Nanobody mutations against Nodulation protein D 1

Target, Nodulation protein D 1 from Polyangia (possibly a single domain): MTRARALWFPIRWGILRTPLNRGHFVCLFDPRHVRLGARPSKRTYLAQEHVIVSYNGDLRGTVEDRLGVERRVRCSVASFSAIGAIVDGSQLVATLPDVFAAQLVRQRPHLRSAPFPFAHPAGGMDLLWPAALDGDDACAFVRAAIIDIAKQRSSV

Starting nanobody binder, numbered sequentially along the chain: QVQLVESGGGLVQAGGSLRLSCAASGRTSSLLSVGWFRQAQGKEREFVATIAVRSGVTYYTNSVKGRFTISRDDATNTVYLQMNSLKPEDTAIYYCAAELSGSDSDDFTAKAYQYWGQGTQVTVSS

Predicted starting complex, target first:
Amino acid sequence: MTRARALWFPIRWGILRTPLNRGHFVCLFDPRHVRLGARPSKRTYLAQEHVIVSYNGDLRGTVEDRLGVERRVRCSVASFSAIGAIVDGSQLVATLPDVFAAQLVRQRPHLRSAPFPFAHPAGGMDLLWPAALDGDDACAFVRAAIIDIAKQRSSV
Amino acid sequence: QVQLVESGGGLVQAGGSLRLSCAASGRTSSLLSVGWFRQAQGKEREFVATIAVRSGVTYYTNSVKGRFTISRDDATNTVYLQMNSLKPEDTAIYYCAAELSGSDSDDFTAKAYQYWGQGTQVTVSS
């Protein structure tokens, strides 16, 4: 066995993570086309047609996989920035983190948000790093700085 | 206001099939769902099945799952209940019912439904 293969085998396969922000999901909709009420019921939510963000697959399955219910999904988009254009002027409902919904409502003032009617699964953005670098002082300093910046933005 | 008119009831032998229809008219754009309840002699009205008007999502009471299928024709605003493998226990008056959007009820009680048809009799003989 060559040294390159031994170095490739993976004293480095562990991935560590920490949350950068903790959001909760909200329902984003255009109230000119969709009536959800101030606190939509689970039945009202599931009765709608939905658009999802299909980035890395994780958000696509959150409602279905964790809660054992099915939404009618009419389309998917690759980013939260595209959600606003799809929801604005339509009967579609999007479910996304509150911080992104707030940004889209600012950009598109006809849109509204309402509470997500299910118990909130874990969500938000994680910082990932290799376990081999966990003890490295320079990487730890940079991770701490990133975490501190993320906490300042979440508190506003 | 919404009006609901049922049809398709009748007498059928056990193991047979019937299809009920519910034609909806009026301000149907405000409806969340349309469904079916039934009331057997001497019993309370019970939930059978419902379909969401926009998404087509369906719910069934446990005793009819796999035997009954609810569907909707968007073009005619008509909801159907296909009833297969009928049992004498399915004998009842079947009512079409409609629920308004913006309701915050999660249960399937009759109180959650604002509009009702007059009912159609289904009788399943042994």
């Amino acid at each position: 066995m060559t040294r390159a293969r031994a170095l490739w085998f993976p004293i480095r396969w562990g991935i560590l993570r920490t949350p950068l922000n903790r959001g909760h999901f909200v329902c984003l909709f255009d109230p000119r086309h969709v009536r959800l009420g101030a606190r939509p019921s689970k039945r009202t939510y599931l009765a709608q047609e939905h658009v999802i963000v299909s980035y890395n697959g994780d958000l696509r399955g959150t409602v279905e996989d964790r809660l054992g219910v099915e939404r009618r999904v009419r389309c998917s988009v690759a980013s939260f920035s595209a959600i606003g254009a799809i929801v604005d002027g339509s009967q579609l409902v999007a479910t996304l983190p509150d911080v992104f919904a707030a940004q889209l409502v600012r950009q598109r003032p006809h849109l509204r948000s309402a509470p997500f009617p299910f118990a909130h699964p874990a969500g938000g953005m994680d910082l990932l790093w290799p376990a081999a670098l966990d003890g490295d002082d320079a990487c730890a300093f940079v991770r701490a700085a990133i975490i501190d910046i993320a906490k300042q933005r979440s508190s506003v | 206001q919404v009006q609901l008119v049922e049809s398709g009831g009748g007498l059928v032998q056990a193991g047979g099939s019937l299809r009920l229809s519910c034609a909806a008219s009026g301000r149907t754009s405000s409806l969340l769902s349309v469904g079916w309840f039934r009331q057997a002699q001497g019993k309370e009205r019970e939930f059978v099945a419902t379909i969401a008007v926009r998404s087509g999502v369906t719910y069934y009471t446990n005793s009819v799952k796999g035997r009954f299928t609810i569907s909707r024709d968007d073009a005619t605003n008509t909801v159907y209940l296909q009833m297969n493998s009928l049992k004498p226990e399915d004998t009842a008056i079947y009512y079409c019912a409609a629920e308004l959007s913006g309701s915050d009820s999660d249960d399937f009680t009759a109180k959650a439904y604002q509009y009702w048809g007059q009912g159609t009799q289904v009788t399943v003989s042994s």

All structures and binding outcomes below came from computational prediction, and none was measured.

Candidate 1. The starting binder, as first incumbent, received p.Val57Ala in CDR2 and p.Ser103Leu in CDR3. Val57 had grazed target Leu46, and the Ser103 backbone had hydrogen-bonded to target Thr44. With these mutations, the target was predicted to find the binder a looser partner. No reliable complex emerged, so neither mutation could be singled out.

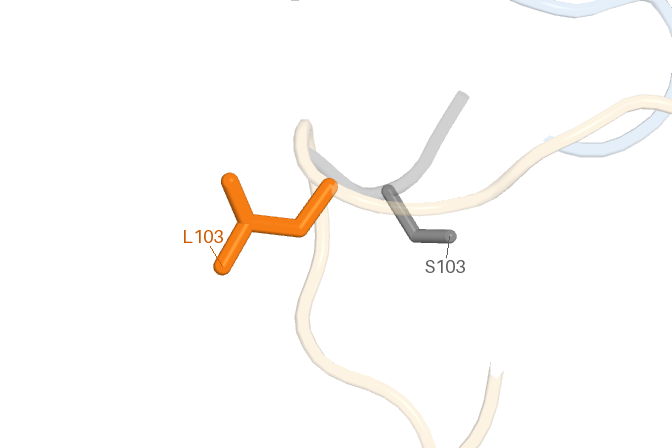
Close-up of p.Ser103Leu with no target residue near enough to draw; in close-ups, old side chains are gray, new ones orange and target residues blue. Here and below, any dashes link polar atoms that lie close in one sampled model; the text goes by what most predictions agree on, which may be fewer bonds.

Candidate 2. The mutations were p.Gly56Gln in CDR2 and p.Phe108Gly in CDR3. Gly56 had brushed target Arg72, and Phe108 had rested against target Arg43. The change seemed to hurt predicted binding badly, and the binder could not be placed with confidence. Glycine may have left Arg43 uncovered, or glutamine may have crowded the CDR2 turn.

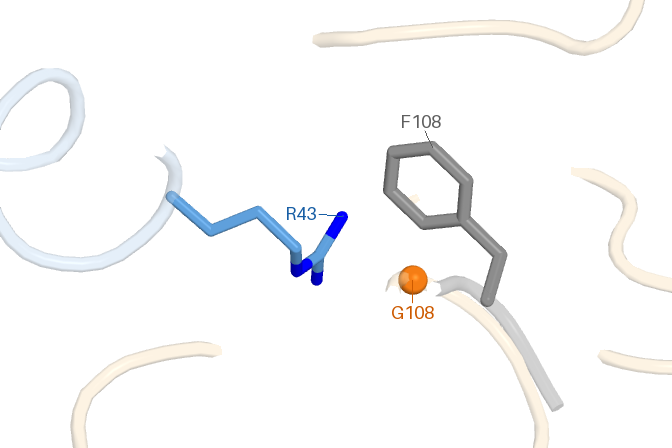
Close-up of p.Phe108Gly with target Arg43.

Candidate 3. This combined p.Val57Asp with p.Gly102Ser in CDR3. The old residues had made only slight contact with target Leu46 and Arg35, respectively. As a result of the pair, much predicted affinity was lost, and no dependable pose remained. Such light contacts explained little, though Gly102 may have permitted a backbone shape less accessible to serine.

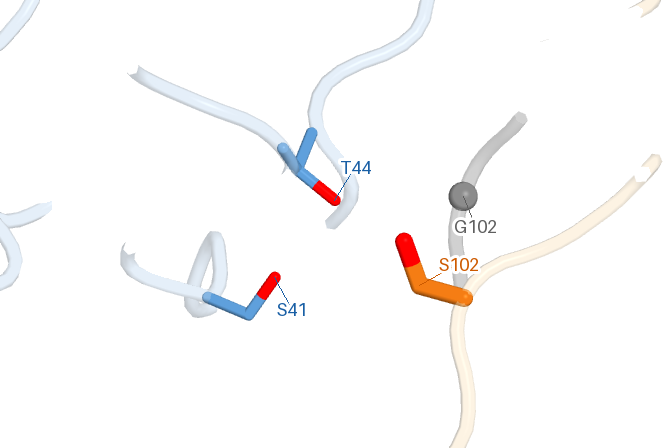
Close-up of p.Gly102Ser, overlaid on the incumbent's pose, with target Ser41 and Thr44.

Candidate 4. CDR3 received p.Ser101Trp and p.Asp106Trp. Ser101 had lain against target Arg35, while Asp106 had contacted target Lys42 and hydrogen-bonded to the backbone of Lys42 and Arg43. The change greatly hurt modelled binding and left the docking uncertain. Aspartate suits the exposed amides at the start of a helix, a role tryptophan probably could not fill; the added bulk may also have mattered.

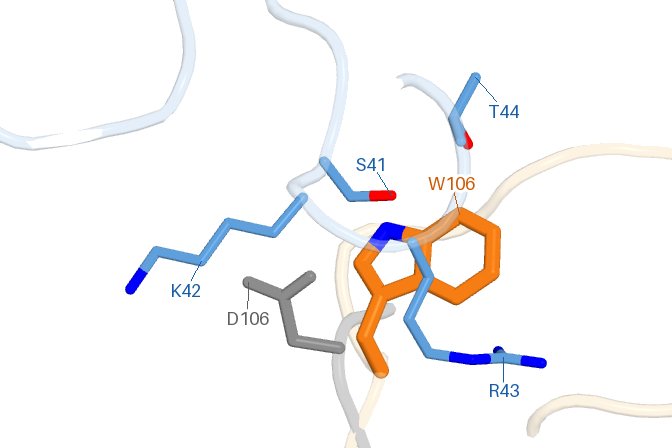
Close-up of p.Asp106Trp, overlaid on the incumbent's pose, with target Ser41, Lys42, Arg43 and Thr44.

Candidate 5. The mutations were p.Asp104Glu and p.Lys111Glu, both in CDR3. Asp104 had just reached target Arg39 and Ser41, and Lys111 had no persistent contact. The prediction for this pair against the target was favorable, and it became the incumbent. Glu104 lay along Arg39 and hydrogen-bonded to the backbone of target Ala38 and Arg39, apparently thanks to its extra methylene. Glu111 made no lasting contact, but its charge reversal may have suited this arginine-rich site.

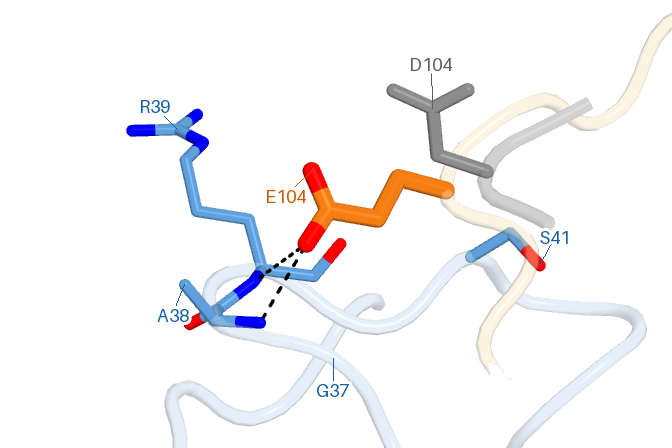
Close-up of p.Asp104Glu with target Gly37, Ala38, Arg39 and Ser41.

Candidate 6. CDR3 received p.Ser105Gly and p.Asp106Pro. The Ser105 backbone had hydrogen-bonded to target Arg43; Asp106 had contacted target Ser41 and Lys42 and bonded to the backbone of Lys42 and Arg43. With these mutations, the target was expected to find the binder a far looser partner. No trustworthy pose was obtained. Proline removed the carboxylate, and together with glycine it may have reshaped the loop.

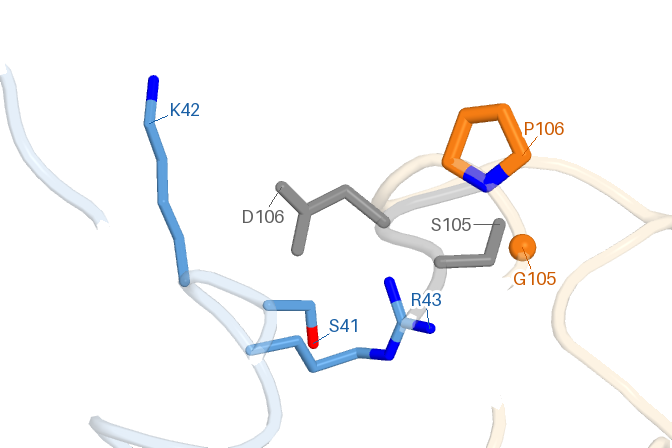
Close-up of p.Asp106Pro and p.Ser105Gly with target Ser41, Lys42 and Arg43.

Candidate 7. This paired p.Glu99Gly with p.Ser101Thr in CDR3. Glu99 had formed a salt bridge with target Arg43, and Ser101 had leaned on target Arg35. The change appeared to hurt severely in the prediction, which settled on no reliable complex. Losing the charge partner of Arg43 was a plausible cause, although branched threonine may have contributed.

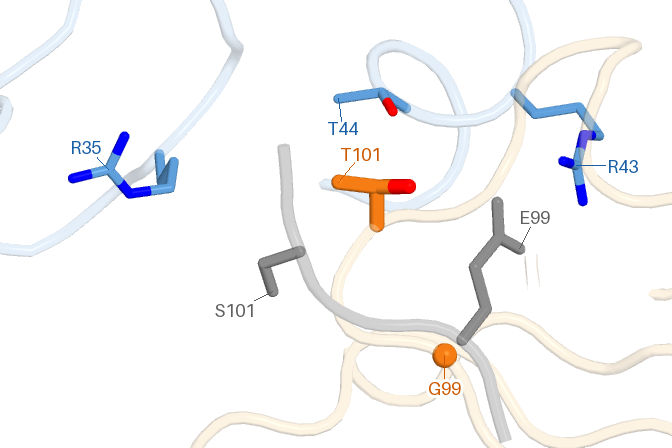
Close-up of p.Ser101Thr and p.Glu99Gly, overlaid on the incumbent's pose, with target Arg35, Arg43 and Thr44.

Candidate 8. The mutations were p.Val53Ser in CDR2 and p.Phe108Leu. Val53 had no consistent target contact, and Phe108 had covered target Arg43. As a result of the pair, predicted affinity was gained, and both entered the incumbent. Leu108 still lay against Arg43, while Ser53 made no stable contact. New hydrogen bonds joined the binder's Ser103 backbone to the target's Ser41 backbone, and its Asp106 backbone to Arg43. Leucine perhaps let CDR3 settle closer while keeping the cover that glycine had lacked, though the effect of Ser53 was not separated.

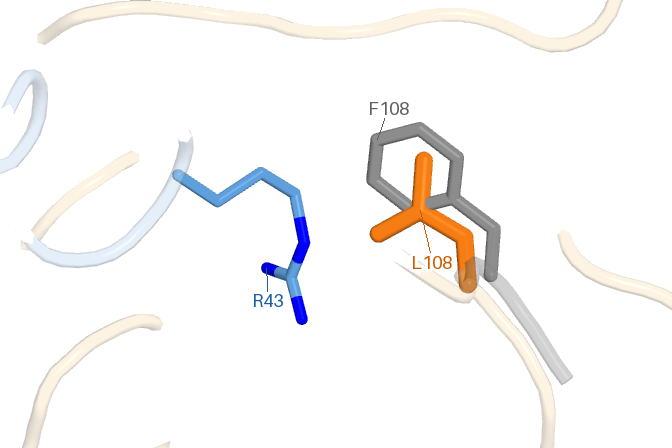
Close-up of p.Phe108Leu with target Arg43.

Candidate 9. This combined p.Tyr59Phe in CDR2 with p.Ser103Asn. Tyr59 had pressed against target Arg43, and the Ser103 backbone had hydrogen-bonded to target Ser41 and Thr44. The change hurt computed binding considerably. Phe59 only skimmed target Arg43 and Leu46. Asn103 kept bonds to Ser41 and Thr44 but lost the backbone-to-backbone link with Ser41. The missing tyrosine hydroxyl or the larger residue at 103 may have loosened the fit.

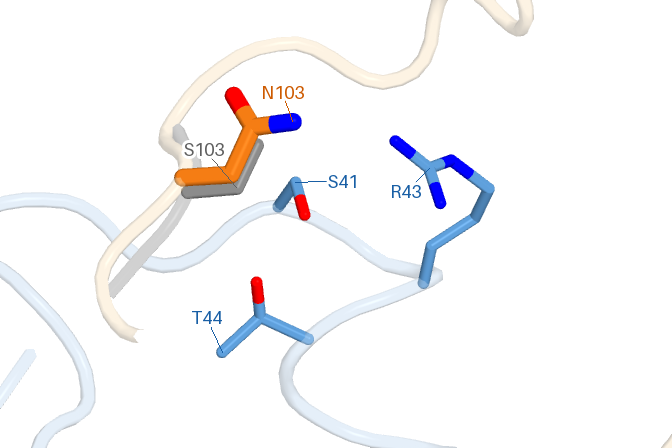
Close-up of p.Ser103Asn with target Ser41, Arg43 and Thr44.

Candidate 10. The mutations were p.Leu32Gly in CDR1 and p.Asp107Glu in CDR3. Leu32 had sat against target Thr44 and Ala47, and the Asp107 backbone had hydrogen-bonded to target Arg43. Against the target, the pair was predicted to be strongly unfavorable, with no credible binding position. Glycine presumably emptied a nonpolar contact on the helix, and glutamate may have disturbed CDR3.

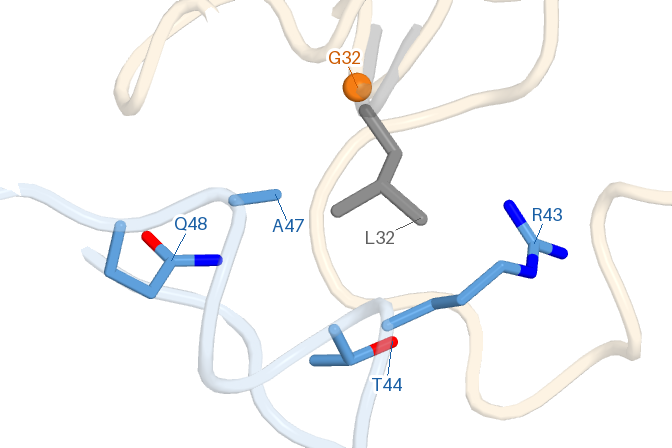
Close-up of p.Leu32Gly, overlaid on the incumbent's pose, with target Arg43, Thr44, Ala47 and Gln48.

Candidate 11. CDR3 received p.Gly102Ile and p.Ser103Trp. Gly102 had paired backbone to backbone with target Arg35, and the Ser103 main chain had bonded to target Ser41 and Thr44. With these mutations, the target was predicted to find the binder a much looser partner. The complex could not be modelled confidently. Backbone bonds require a close approach, which bulky side chains probably obstructed.

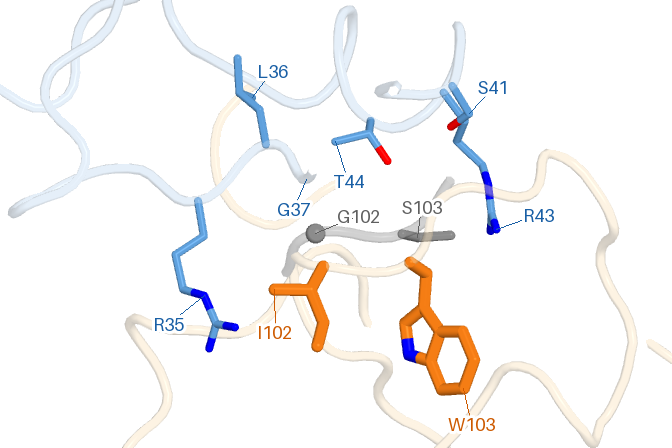
Close-up of p.Ser103Trp and p.Gly102Ile with target Arg35, Leu36, Gly37, Ser41, Arg43 and Thr44.

Candidate 12. CDR2 received p.Ala52Leu and p.Ser55Asp. Ala52 had contacted target Ala47; Ser55 had nestled against target Ala47 and Arg72 and hydrogen-bonded to the backbone of Leu46 and Ala47. The change seemed to hurt predicted binding greatly, leaving no convincing pose. Leucine may have been too large. Serine can donate a hydrogen bond to the carbonyls at a helix end, whereas aspartate would probably be repelled by them.

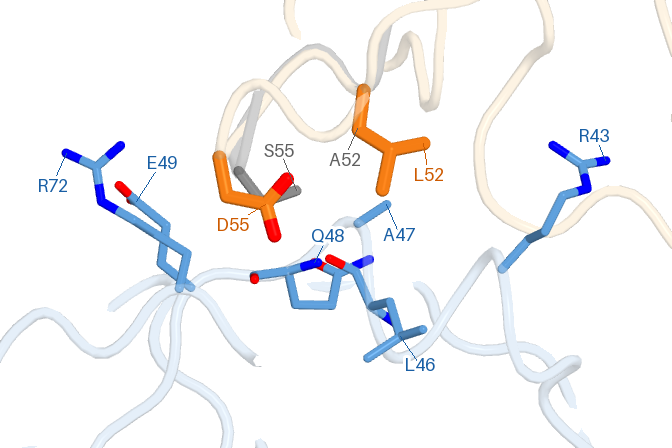
Close-up of p.Ser55Asp and p.Ala52Leu, overlaid on the incumbent's pose, with target Arg43, Leu46, Ala47, Gln48, Glu49 and Arg72.

Candidate 13. This paired p.Arg54Ser in CDR2 with p.Asp106Thr. Arg54 had hydrogen-bonded to the backbone of target His33 and lain against target Gln91, while Asp106 had bonded to target Lys42 and Arg43. As a result of the pair, predicted affinity fell steeply, and the binder's placement became uncertain. Serine was probably too short to reach His33, and threonine lacked aspartate's charge; either could have been responsible.

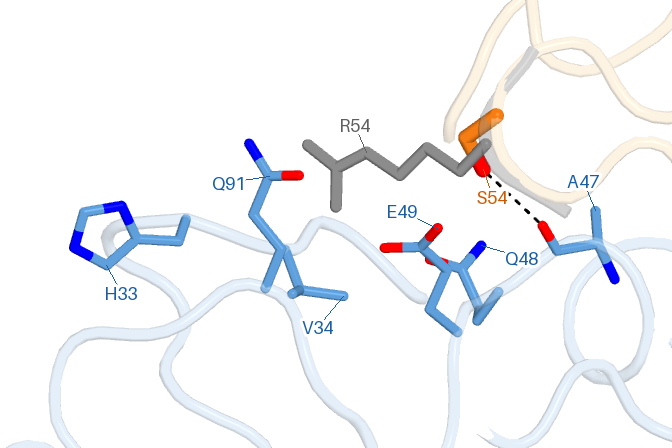
Close-up of p.Arg54Ser with target His33, Val34, Ala47, Gln48, Glu49 and Gln91.

Candidate 14. The mutations were p.Leu32Phe and p.Asp107Met. Leu32 had contacted target Thr44 and Ala47, and the Asp107 main chain had bonded to target Arg43. The change sharply hurt modelled binding, and no reliable arrangement emerged. Taken with candidate 10, this suggested that position 32 needed leucine's size, that Asp107 supported the loop's shape, or both.

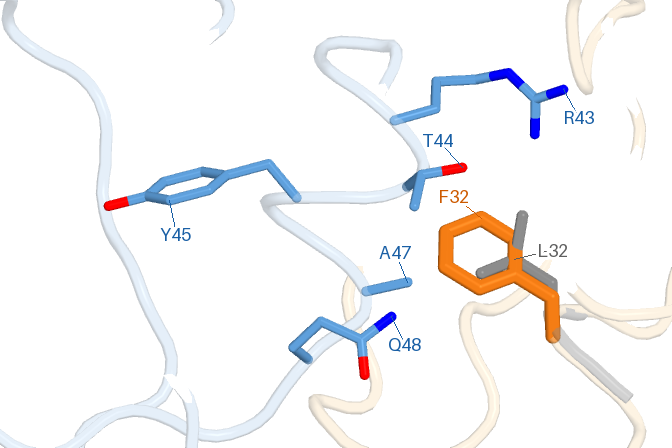
Close-up of p.Leu32Phe, overlaid on the incumbent's pose, with target Arg43, Thr44, Tyr45, Ala47 and Gln48.

Candidate 15. CDR3 received p.Ser101Gln and p.Ala112Glu. Ser101 had by then only grazed target Arg35, and Ala112 had no sustained contact. The predicted effect toward the target was favorable, and this became the incumbent. Gln101 hydrogen-bonded to Arg35 through its backbone and to target Gln48 through its side chain, and the binder's Ser105 backbone gained a bond to target Ser41. Glutamine seemed to offer a flexible polar reach that serine, threonine and tryptophan lacked. Glu112 made no steady contact but may have helped through its charge.

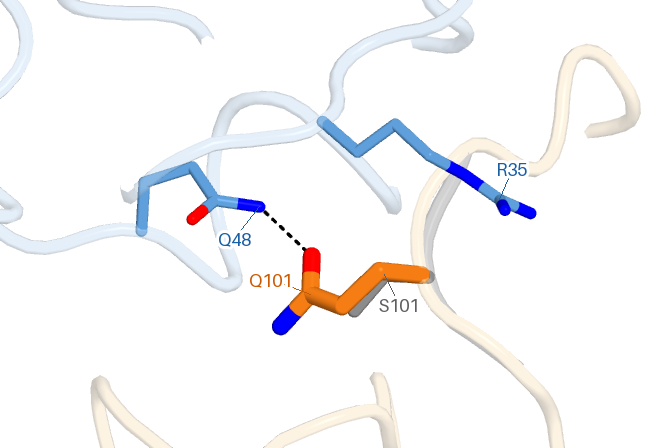
Close-up of p.Ser101Gln with target Arg35 and Gln48.

Candidate 16. This combined p.Tyr59Phe with p.Gln101Leu. Tyr59 had rested on target Arg43, and Gln101 had bonded to target Arg35 and Gln48. With these mutations, the target was expected to find the binder a far looser partner. Phe59 still met Arg43, but Leu101 only brushed Arg35 and Gln48. The binder also lost the backbone bonds from Gly102 to Arg35 and from Asp106 to Arg43. Removing the glutamine amide probably loosened CDR3, though p.Tyr59Phe, shared with candidate 9, remained suspect.

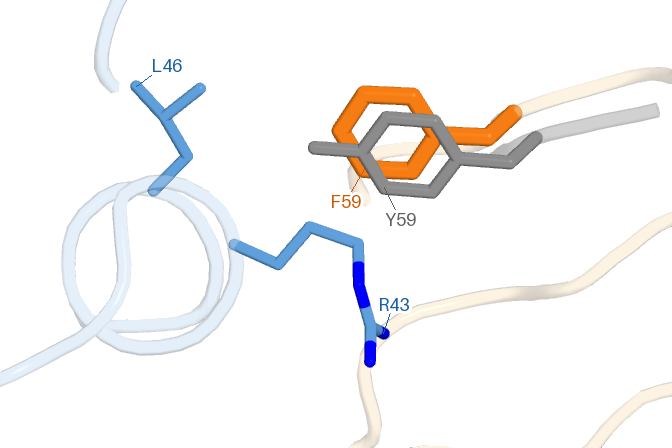
Close-up of p.Tyr59Phe with target Arg43 and Leu46.

The best design was candidate 15, carrying p.Val53Ser, p.Ser101Gln, p.Asp104Glu, p.Phe108Leu, p.Lys111Glu and p.Ala112Glu. It was predicted to bind far better than the start, with a confidently modelled interface.

Final binder: QVQLVESGGGLVQAGGSLRLSCAASGRTSSLLSVGWFRQAQGKEREFVATIASRSGVTYYTNSVKGRFTISRDDATNTVYLQMNSLKPEDTAIYYCAAELQGSESDDLTAEEYQYWGQGTQVTVSS

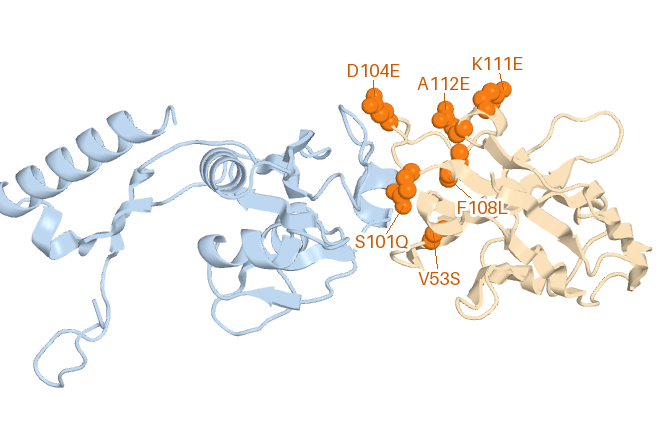
The whole final complex, with the target pale blue, the binder pale orange and side chains differing from the start as orange spheres.

The predictions favored a binder that surrounded target Arg43, with an acid at binder position 99, tyrosine at 59, leucine at 108 and backbone bonds from 105 to 107. Along the target's Arg35 to Thr44 stretch, they favored a long polar glutamine at 101, small residues at 102 and 103, glutamate at 104 and aspartate at 106. Around target Ala47, they favored the binder's Leu32, small Ala52 and hydrogen-donating Ser55, with Arg54 reaching target His33.

Because mutations came in pairs, these preferences remained inferences. Added negative charge accompanied predicted gains at 111 and 112, outside the contacts, but losses at 55 and 57. The predictions argued against bulk at 52, 102 and 103, against stripping the side chains at 32, 99 or 108, and against giving up the polar groups of Arg54, Tyr59, Gln101 or Asp106.